Q: The target is a DinB-like domain-containing protein: MLDENERTGATRMQIYCEQVFHQLELIVTSTSELISSIEESVWEMRPTDGKFSIGELIGHIALICEADLRIANGASETEMSAFYSSNTPKSKEQAITELAHSFEQLKNSYLPLDESQLQEIHTAYWGVSYSRFEWLLETLVHLTHHRGQLHSMIVHSLGKDPKIALFE

The starting minibinder is: NPPHADALLIIKREGNYTYVFLVIVDYNKDDNVVKISIVFTRRRAGSSIIDTLLTIIIRIDRDDKGRVKEITITISN

Modelled complex:
């Protein structure tokens, strides 16, 4: 029978998850600041034909945490298409609130997982397989990549220094 | 240069709900306020639906000298 300390104590994998979520929170916070600094009038700007406009990138960013979670939990291509079409934000206020809710949904889904669940293999609809823990790392990499993309568009395409700390 | 917007983002879990409270203050190039956005939302655990409880958008139109010309307040829930 486990005592209270053992039931509430963190396993090694739970400590790793906490550290990943600490980094994700920093990225979500700084990304929210970046989005708030961008006037909606420039959302239609597309620095490179055939690639994201600023608004399209912001909408993608807002949904990453929940989208990657749904994919890891077995969402089909059709289910993901419906998710994107139903939830893409139409304003910077919506984008920031959706980013916050998306992040919290991701965090809440990891809180109850034990060691064996974190090591279970989950396969995306296009065939890529990762452990549940590696899917969390993929989300960190994914969101960090797009934060960098957005920051670069602000600096180089809009010619503006947002003066936002991207790291501690 | 000061930022063109200030943002406050507060996230709180209460029972089966996550609440998100957002305030954004937008400034023009002269550091005068031109927009205030207040958004309060929640999401029930297990739901895919984000409920908007309150949205207040205050727009401050200014003339060429920065004087307030018109204030428009939009409130929805």
């Amino acid at each position: 029978m486990l005592d209270e300390n053992e039931r509430t104590g963190a396993t090694r994998m739970q400590i790793y998850c906490e550290q990943v979520f600490h980094q994700l929170e920093l990225i979500v916070t700084s990304t929210s600041e970046l989005i708030s600094s961008i006037e909606e009038s420039v959302w239609e700007m597309r620095p490179t034909d055939g690639k994201f406009s600023i608004g399209e990138l912001i909408g993608h960013i807002a949904l990453i945490c929940e989208a990657d979670l749904r994919i890891a939990n077995g969402a089909s291509e059709t289910e993901m298409s419906a998710f994107y079409s139903s939830n893409t934000p139409k304003s910077k206020e919506q984008a920031i609130t959706e980013l916050a809710h998306s992040f919290e949904q991701l965090k809440n889904s990891y809180l109850p997982l034990d060691e064996s669940q974190l090591q279970e293999i989950h396969t995306a609809y296009w065939g890529v397989s990762y452990s549940r823990f590696e899917w969390l790392l993929e989300t960190l990499v994914h969101l960090t990549h797009h934060r960098g993309q957005l920051h670069s568009m602000i600096v180089h395409s809009l010619g503006k220094d947002p003066k936002i700390a991207l790291f501690e | 240069n000061p930022p063109h917007a200030d943002a406050l983002l507060i996230i709180k879990r209460e029972g089966n709900y996550t609440y998100v409270f957002l305030v954004i203050v937008d400034y023009n190039k002269d550091d005068n306020v031109v927009k205030i956005s207040i958004v309060f939302t929640r999401r029930r655990a297990g739901s895919s639906i984000i409920d908007t409880l309150l949205t207040i958008i205050i727009r401050i139109d200014r003339d060429d000298k920065g004087r307030v010309k018109e204030i428009t307040i939009t409130i929805s829930n």

A: All structures and binding outcomes here are predictions, with no experimental support.

Q: Is the variant with alanine in place of Pro3 a poorer binder than the starting design?

A: Yes, it is predicted to be far poorer. Pro3 sits in a binder loop with no steady target contact, yet the alanine variant cannot be placed reliably on the target. Contacts don't explain this; proline's rigidity may matter.

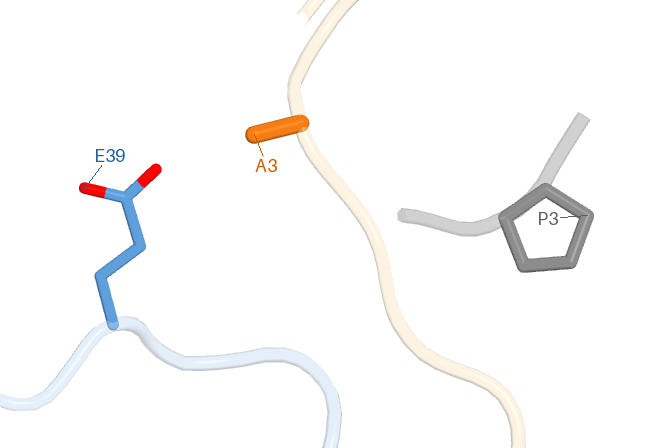
Alanine (orange) in place of Pro3 (gray), overlaid on the earlier pose, with target Glu39 in blue. These views use one predicted model apiece and draw its polar contacts as dashes; the text counts only contacts that most of the models share.

Q: Rate asparagine in place of Ala5: helps, hurts, or neutral?

A: It helps, in the prediction. Ala5, on the binder's first strand, simply rests against target Ser36. Asparagine keeps that contact and adds hydrogen bonds to the serine's side chain and backbone, which probably explains the gain. This variant becomes the parent sequence.

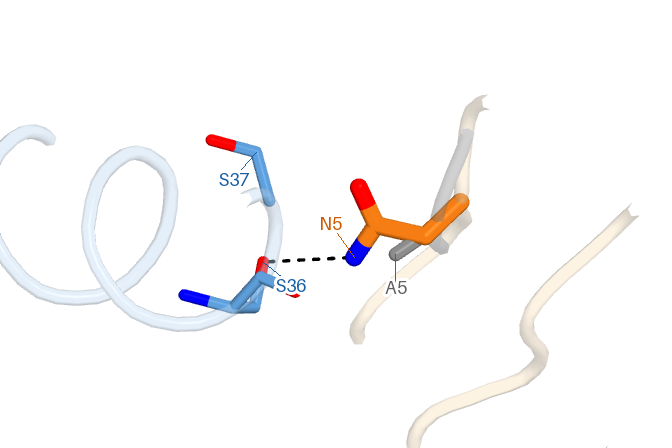
Asparagine in place of Ala5, with target Ser36 and Ser37.

Q: Would you expect glutamate in place of Lys35 to destabilise the complex?

A: Yes, the complex is likely destabilised. Lys35, on the binder's third strand, forms a salt bridge with target Glu93. The mutation replaces that attraction with two neighbouring negative charges, which presumably repel.

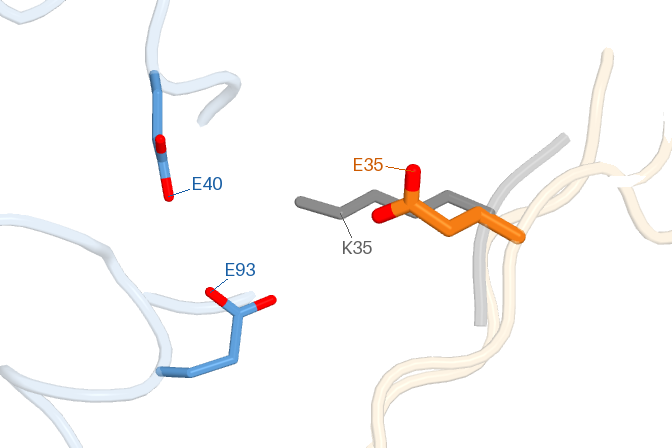
Glutamate in place of Lys35, with target Glu40 and Glu93.

Q: Does glutamate in place of Asp51 make a poorer binder than the parent sequence?

A: No, an equivalent one is predicted. Neither side chain at this fourth-strand position steadily contacts the target, and the charge is unchanged. The parent sequence keeps Asp51.

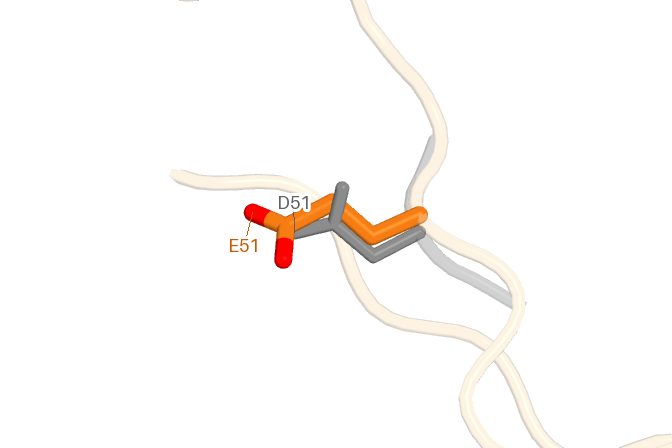
Glutamate in place of Asp51, with no target residue near enough to draw.

Q: Does phenylalanine in place of Leu9 help, hurt, or do neither?

A: It hurts predicted binding badly. Leu9, on the first strand, lies against target Ile96 and Ala100. Phenylalanine keeps Ala100 but trades Ile96 for Ser32, while binder Ile11, Val20 and Ile24 also lose contacts. The ring may fit poorly enough to disturb the surrounding packing.

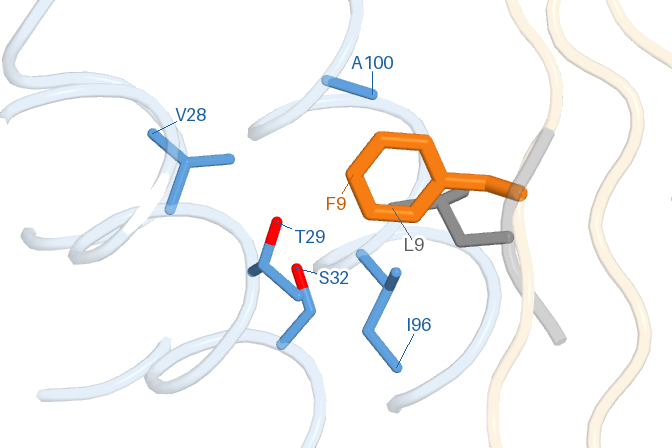
Phenylalanine in place of Leu9, with target Ser32, Ile96 and Ala100.

Q: Would leucine in place of Ala7 destabilise the complex?

A: No, the complex is likely stabilised. Ala7, on the first strand, only grazes target Ser36, whereas leucine reaches Ser32 and Glu33. It seems to fill spare room, since even polar residues offer carbon atoms for packing. This mutation joins Asn5 in the parent sequence.

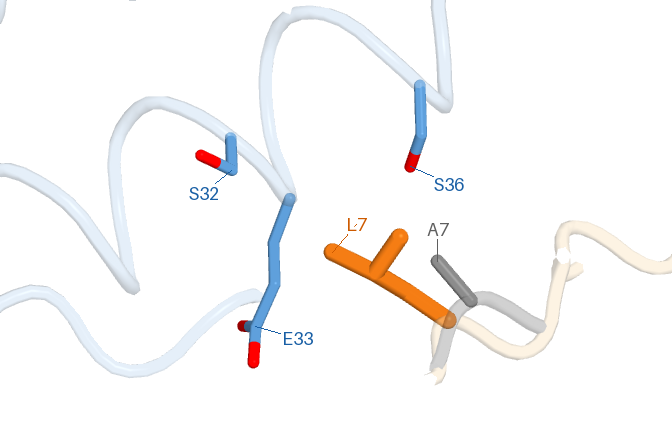
Leucine in place of Ala7, with target Ser32, Glu33 and Ser36.

Q: Is the variant with tyrosine in place of Leu22 a poorer binder?

A: Yes, much poorer, as modelled. Leu22, on the second strand, nestles against target Glu93 and Ile96. Tyrosine keeps both and hydrogen-bonds to Thr97 and the Glu93 backbone. However, binder Leu9, Ile24 and Ser37 lose their packing against target Ile96, Lys92 and Glu93, respectively. The new bonds apparently cannot repay the cost of accommodating the ring.

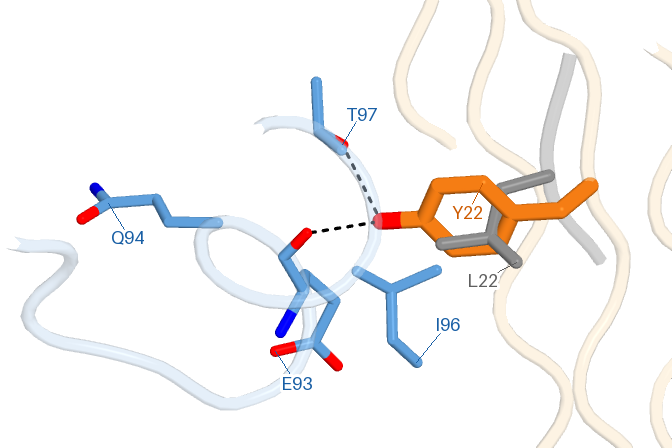
Tyrosine in place of Leu22, with target Glu93, Ile96 and Thr97.

Q: How would you rate methionine in place of Arg13?

A: Neutral, by prediction. Arg13, on the first strand, leans on target Asn108 and hydrogen-bonds to it, while methionine only brushes Glu104 and Asn108. That bond therefore seems to contribute little. The parent sequence retains Arg13.

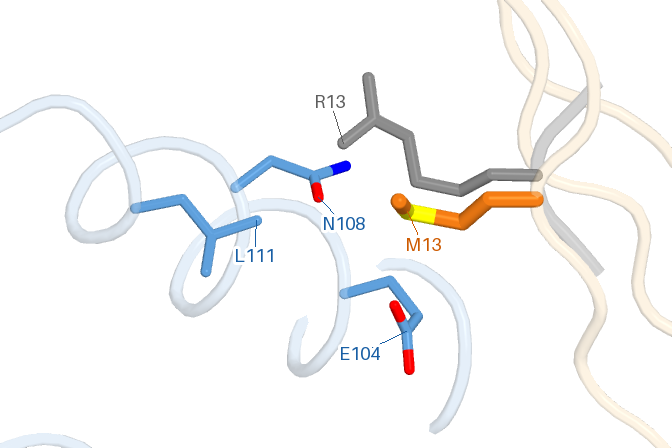
Methionine in place of Arg13, with target Glu104, Asn108 and Leu111.

Q: Would you expect asparagine in place of Val20 to destabilise the complex?

A: Yes, severe destabilisation is expected. Val20, on the second strand, sits against target Ala100 and His101, and with asparagine no dependable binding arrangement emerges. Burying a polar amide against alanine's methyl group is probably costly.

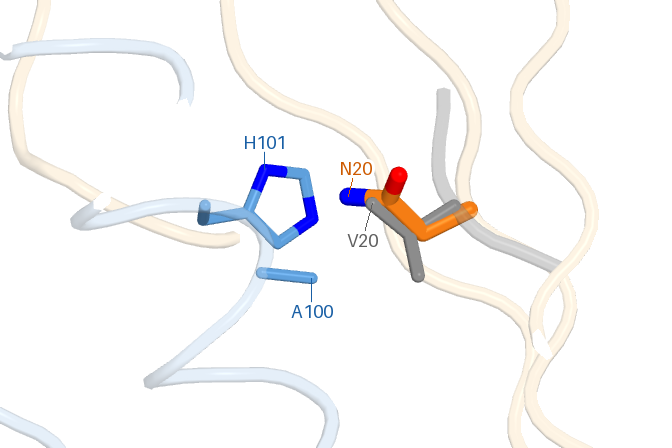
Asparagine in place of Val20, overlaid on the earlier pose, with target Ala100 and His101.

Q: Does glutamine in place of Leu7 give a poorer binder?

A: Yes, a far poorer one is predicted. Leucine covers target Ser32 and Glu33, whereas the glutamine variant has no convincing placement. Despite those polar neighbours, the position appears to favor nonpolar bulk.

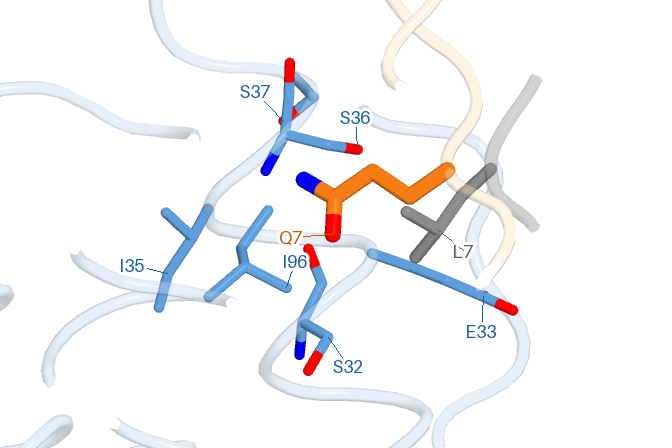
Glutamine in place of Leu7, overlaid on the earlier pose, with target Ser32, Glu33 and Ser36.

Q: Rate phenylalanine in place of Val20: helps, hurts, or neutral?

A: It greatly hurts modelled binding. Valine's fit against target Ala100 and His101 again gives way to an uncertain pose. Since both a polar amide and a large nonpolar ring fare badly, this site probably needs something both small and hydrophobic.

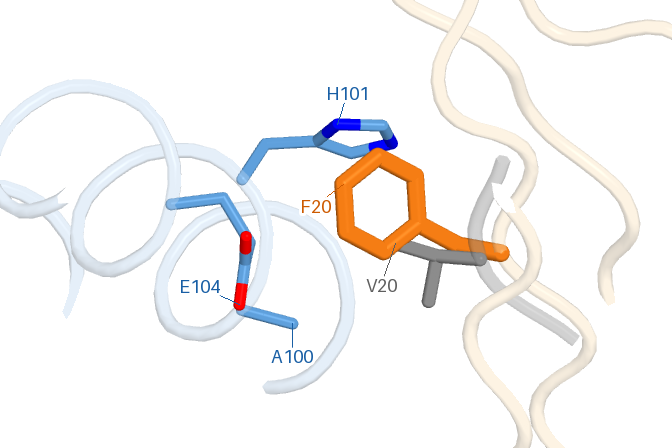
Phenylalanine in place of Val20, overlaid on the earlier pose, with target Ala100, His101 and Glu104.

Q: Would tryptophan in place of Leu9 make the complex less stable?

A: Yes, it is predicted to be less stable. Tryptophan reaches target Val28 and Ala100 but gives up leucine's contact with Ile96, and binder Ile11 loses Ala100. As with phenylalanine, the ring's contacts seem a poor substitute for the original packing.

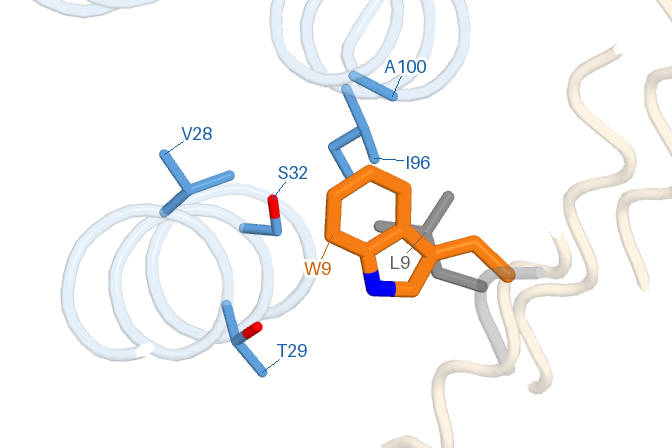
Tryptophan in place of Leu9, with target Val28, Ile96 and Ala100.

Q: Is the variant with glycine in place of Arg43 a poorer binder?

A: Yes, it is computed to be poorer. Arg43, on the third strand, forms a salt bridge with target Glu66 and lies against His101, though near the like-charged Arg70. Glycine keeps only a faint touch on His101. The backbones of binder Arg44, Gly46 and Ser47 gain hydrogen bonds to target Gln105, but these apparently do not compensate.

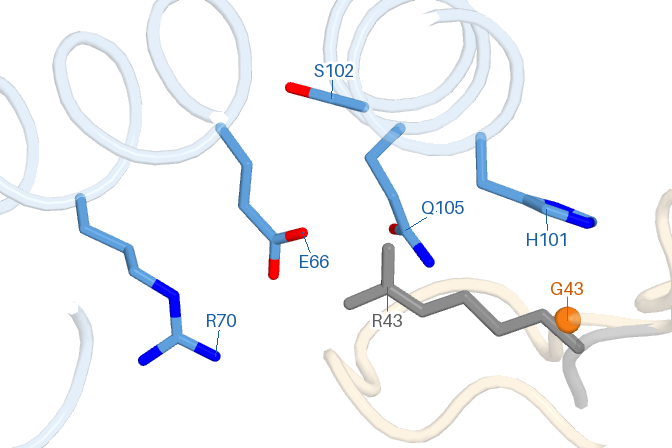
Glycine in place of Arg43, with target Glu66, Arg70, His101 and Gln105.

Q: Is serine in place of Thr41 helpful, harmful, or neutral?

A: Neutral, as predicted. Thr41, on the third strand, touches target Thr97 and hydrogen-bonds to His101. Serine loses the packing but keeps the bond, suggesting that threonine's methyl group is dispensable. The mutation is not carried forward.

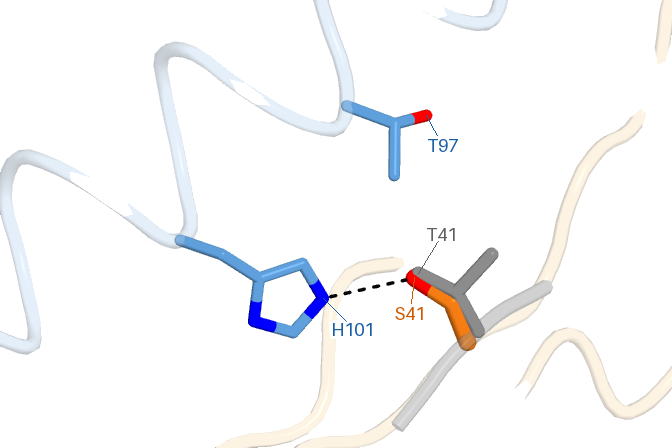
Serine in place of Thr41, with target Thr97 and His101.

Q: Would you expect methionine in place of Leu9 to destabilise the complex?

A: Yes, a large loss of stability is expected. Leucine meets target Ile96, but methionine finds no lasting contact and the binder shifts. Binder Leu7 loses target Glu33, and binder Ile11 loses target Ala100. Together with the aromatic variants, this suggests that leucine's branched shape matters beyond its hydrophobicity.

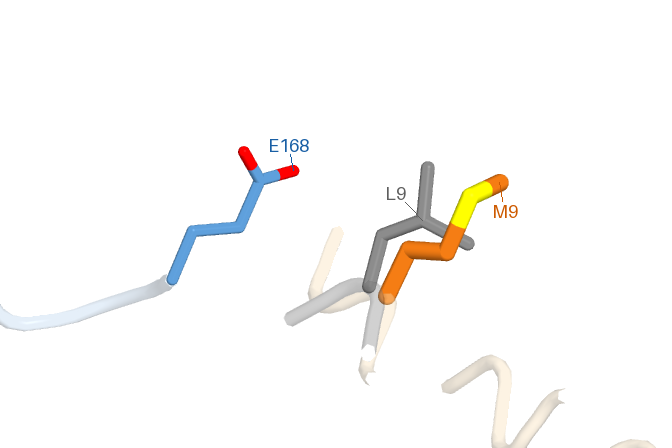
Methionine in place of Leu9, with the old binder overlaid on the new pose and target Glu168 drawn.

Q: Which design is best overall?

A: The one with asparagine in place of Ala5 and leucine in place of Ala7: NPPHNDLLLIIKREGNYTYVFLVIVDYNKDDNVVKISIVFTRRRAGSSIIDTLLTIIIRIDRDDKGRVKEITITISN

It is predicted to bind far better than the starting design, with a confidently modelled interface.

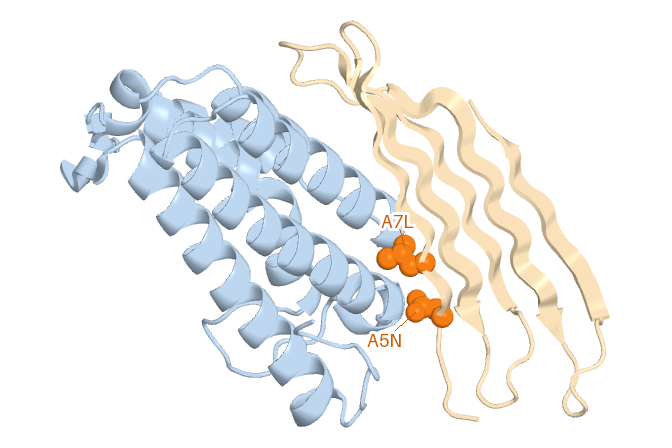
The final complex, with the target pale blue, the binder pale orange, and binder Asn5 and Leu7 side chains as orange spheres.

Q: What does this target want from a binder?

A: The predictions favor strands that lay closely fitted aliphatic side chains against the target's helices: binder Leu7 at target Ser32 and Glu33, Leu9 at Ile96, Leu22 at Glu93 and Ile96, and the small Val20 at Ala100 and His101. Around these, they favor matched polar partners: binder Asn5 hydrogen-bonding to target Ser36, and positive Lys35 and Arg43 facing target Glu93 and Glu66. Binder positions 13, 41 and 51 tolerate the mutations tried.

They argue against aromatic rings at binder positions 9, 20 and 22, methionine at 9, polar amides at 7 and 20, a negative charge at 35, glycine at 43, and alanine in place of Pro3.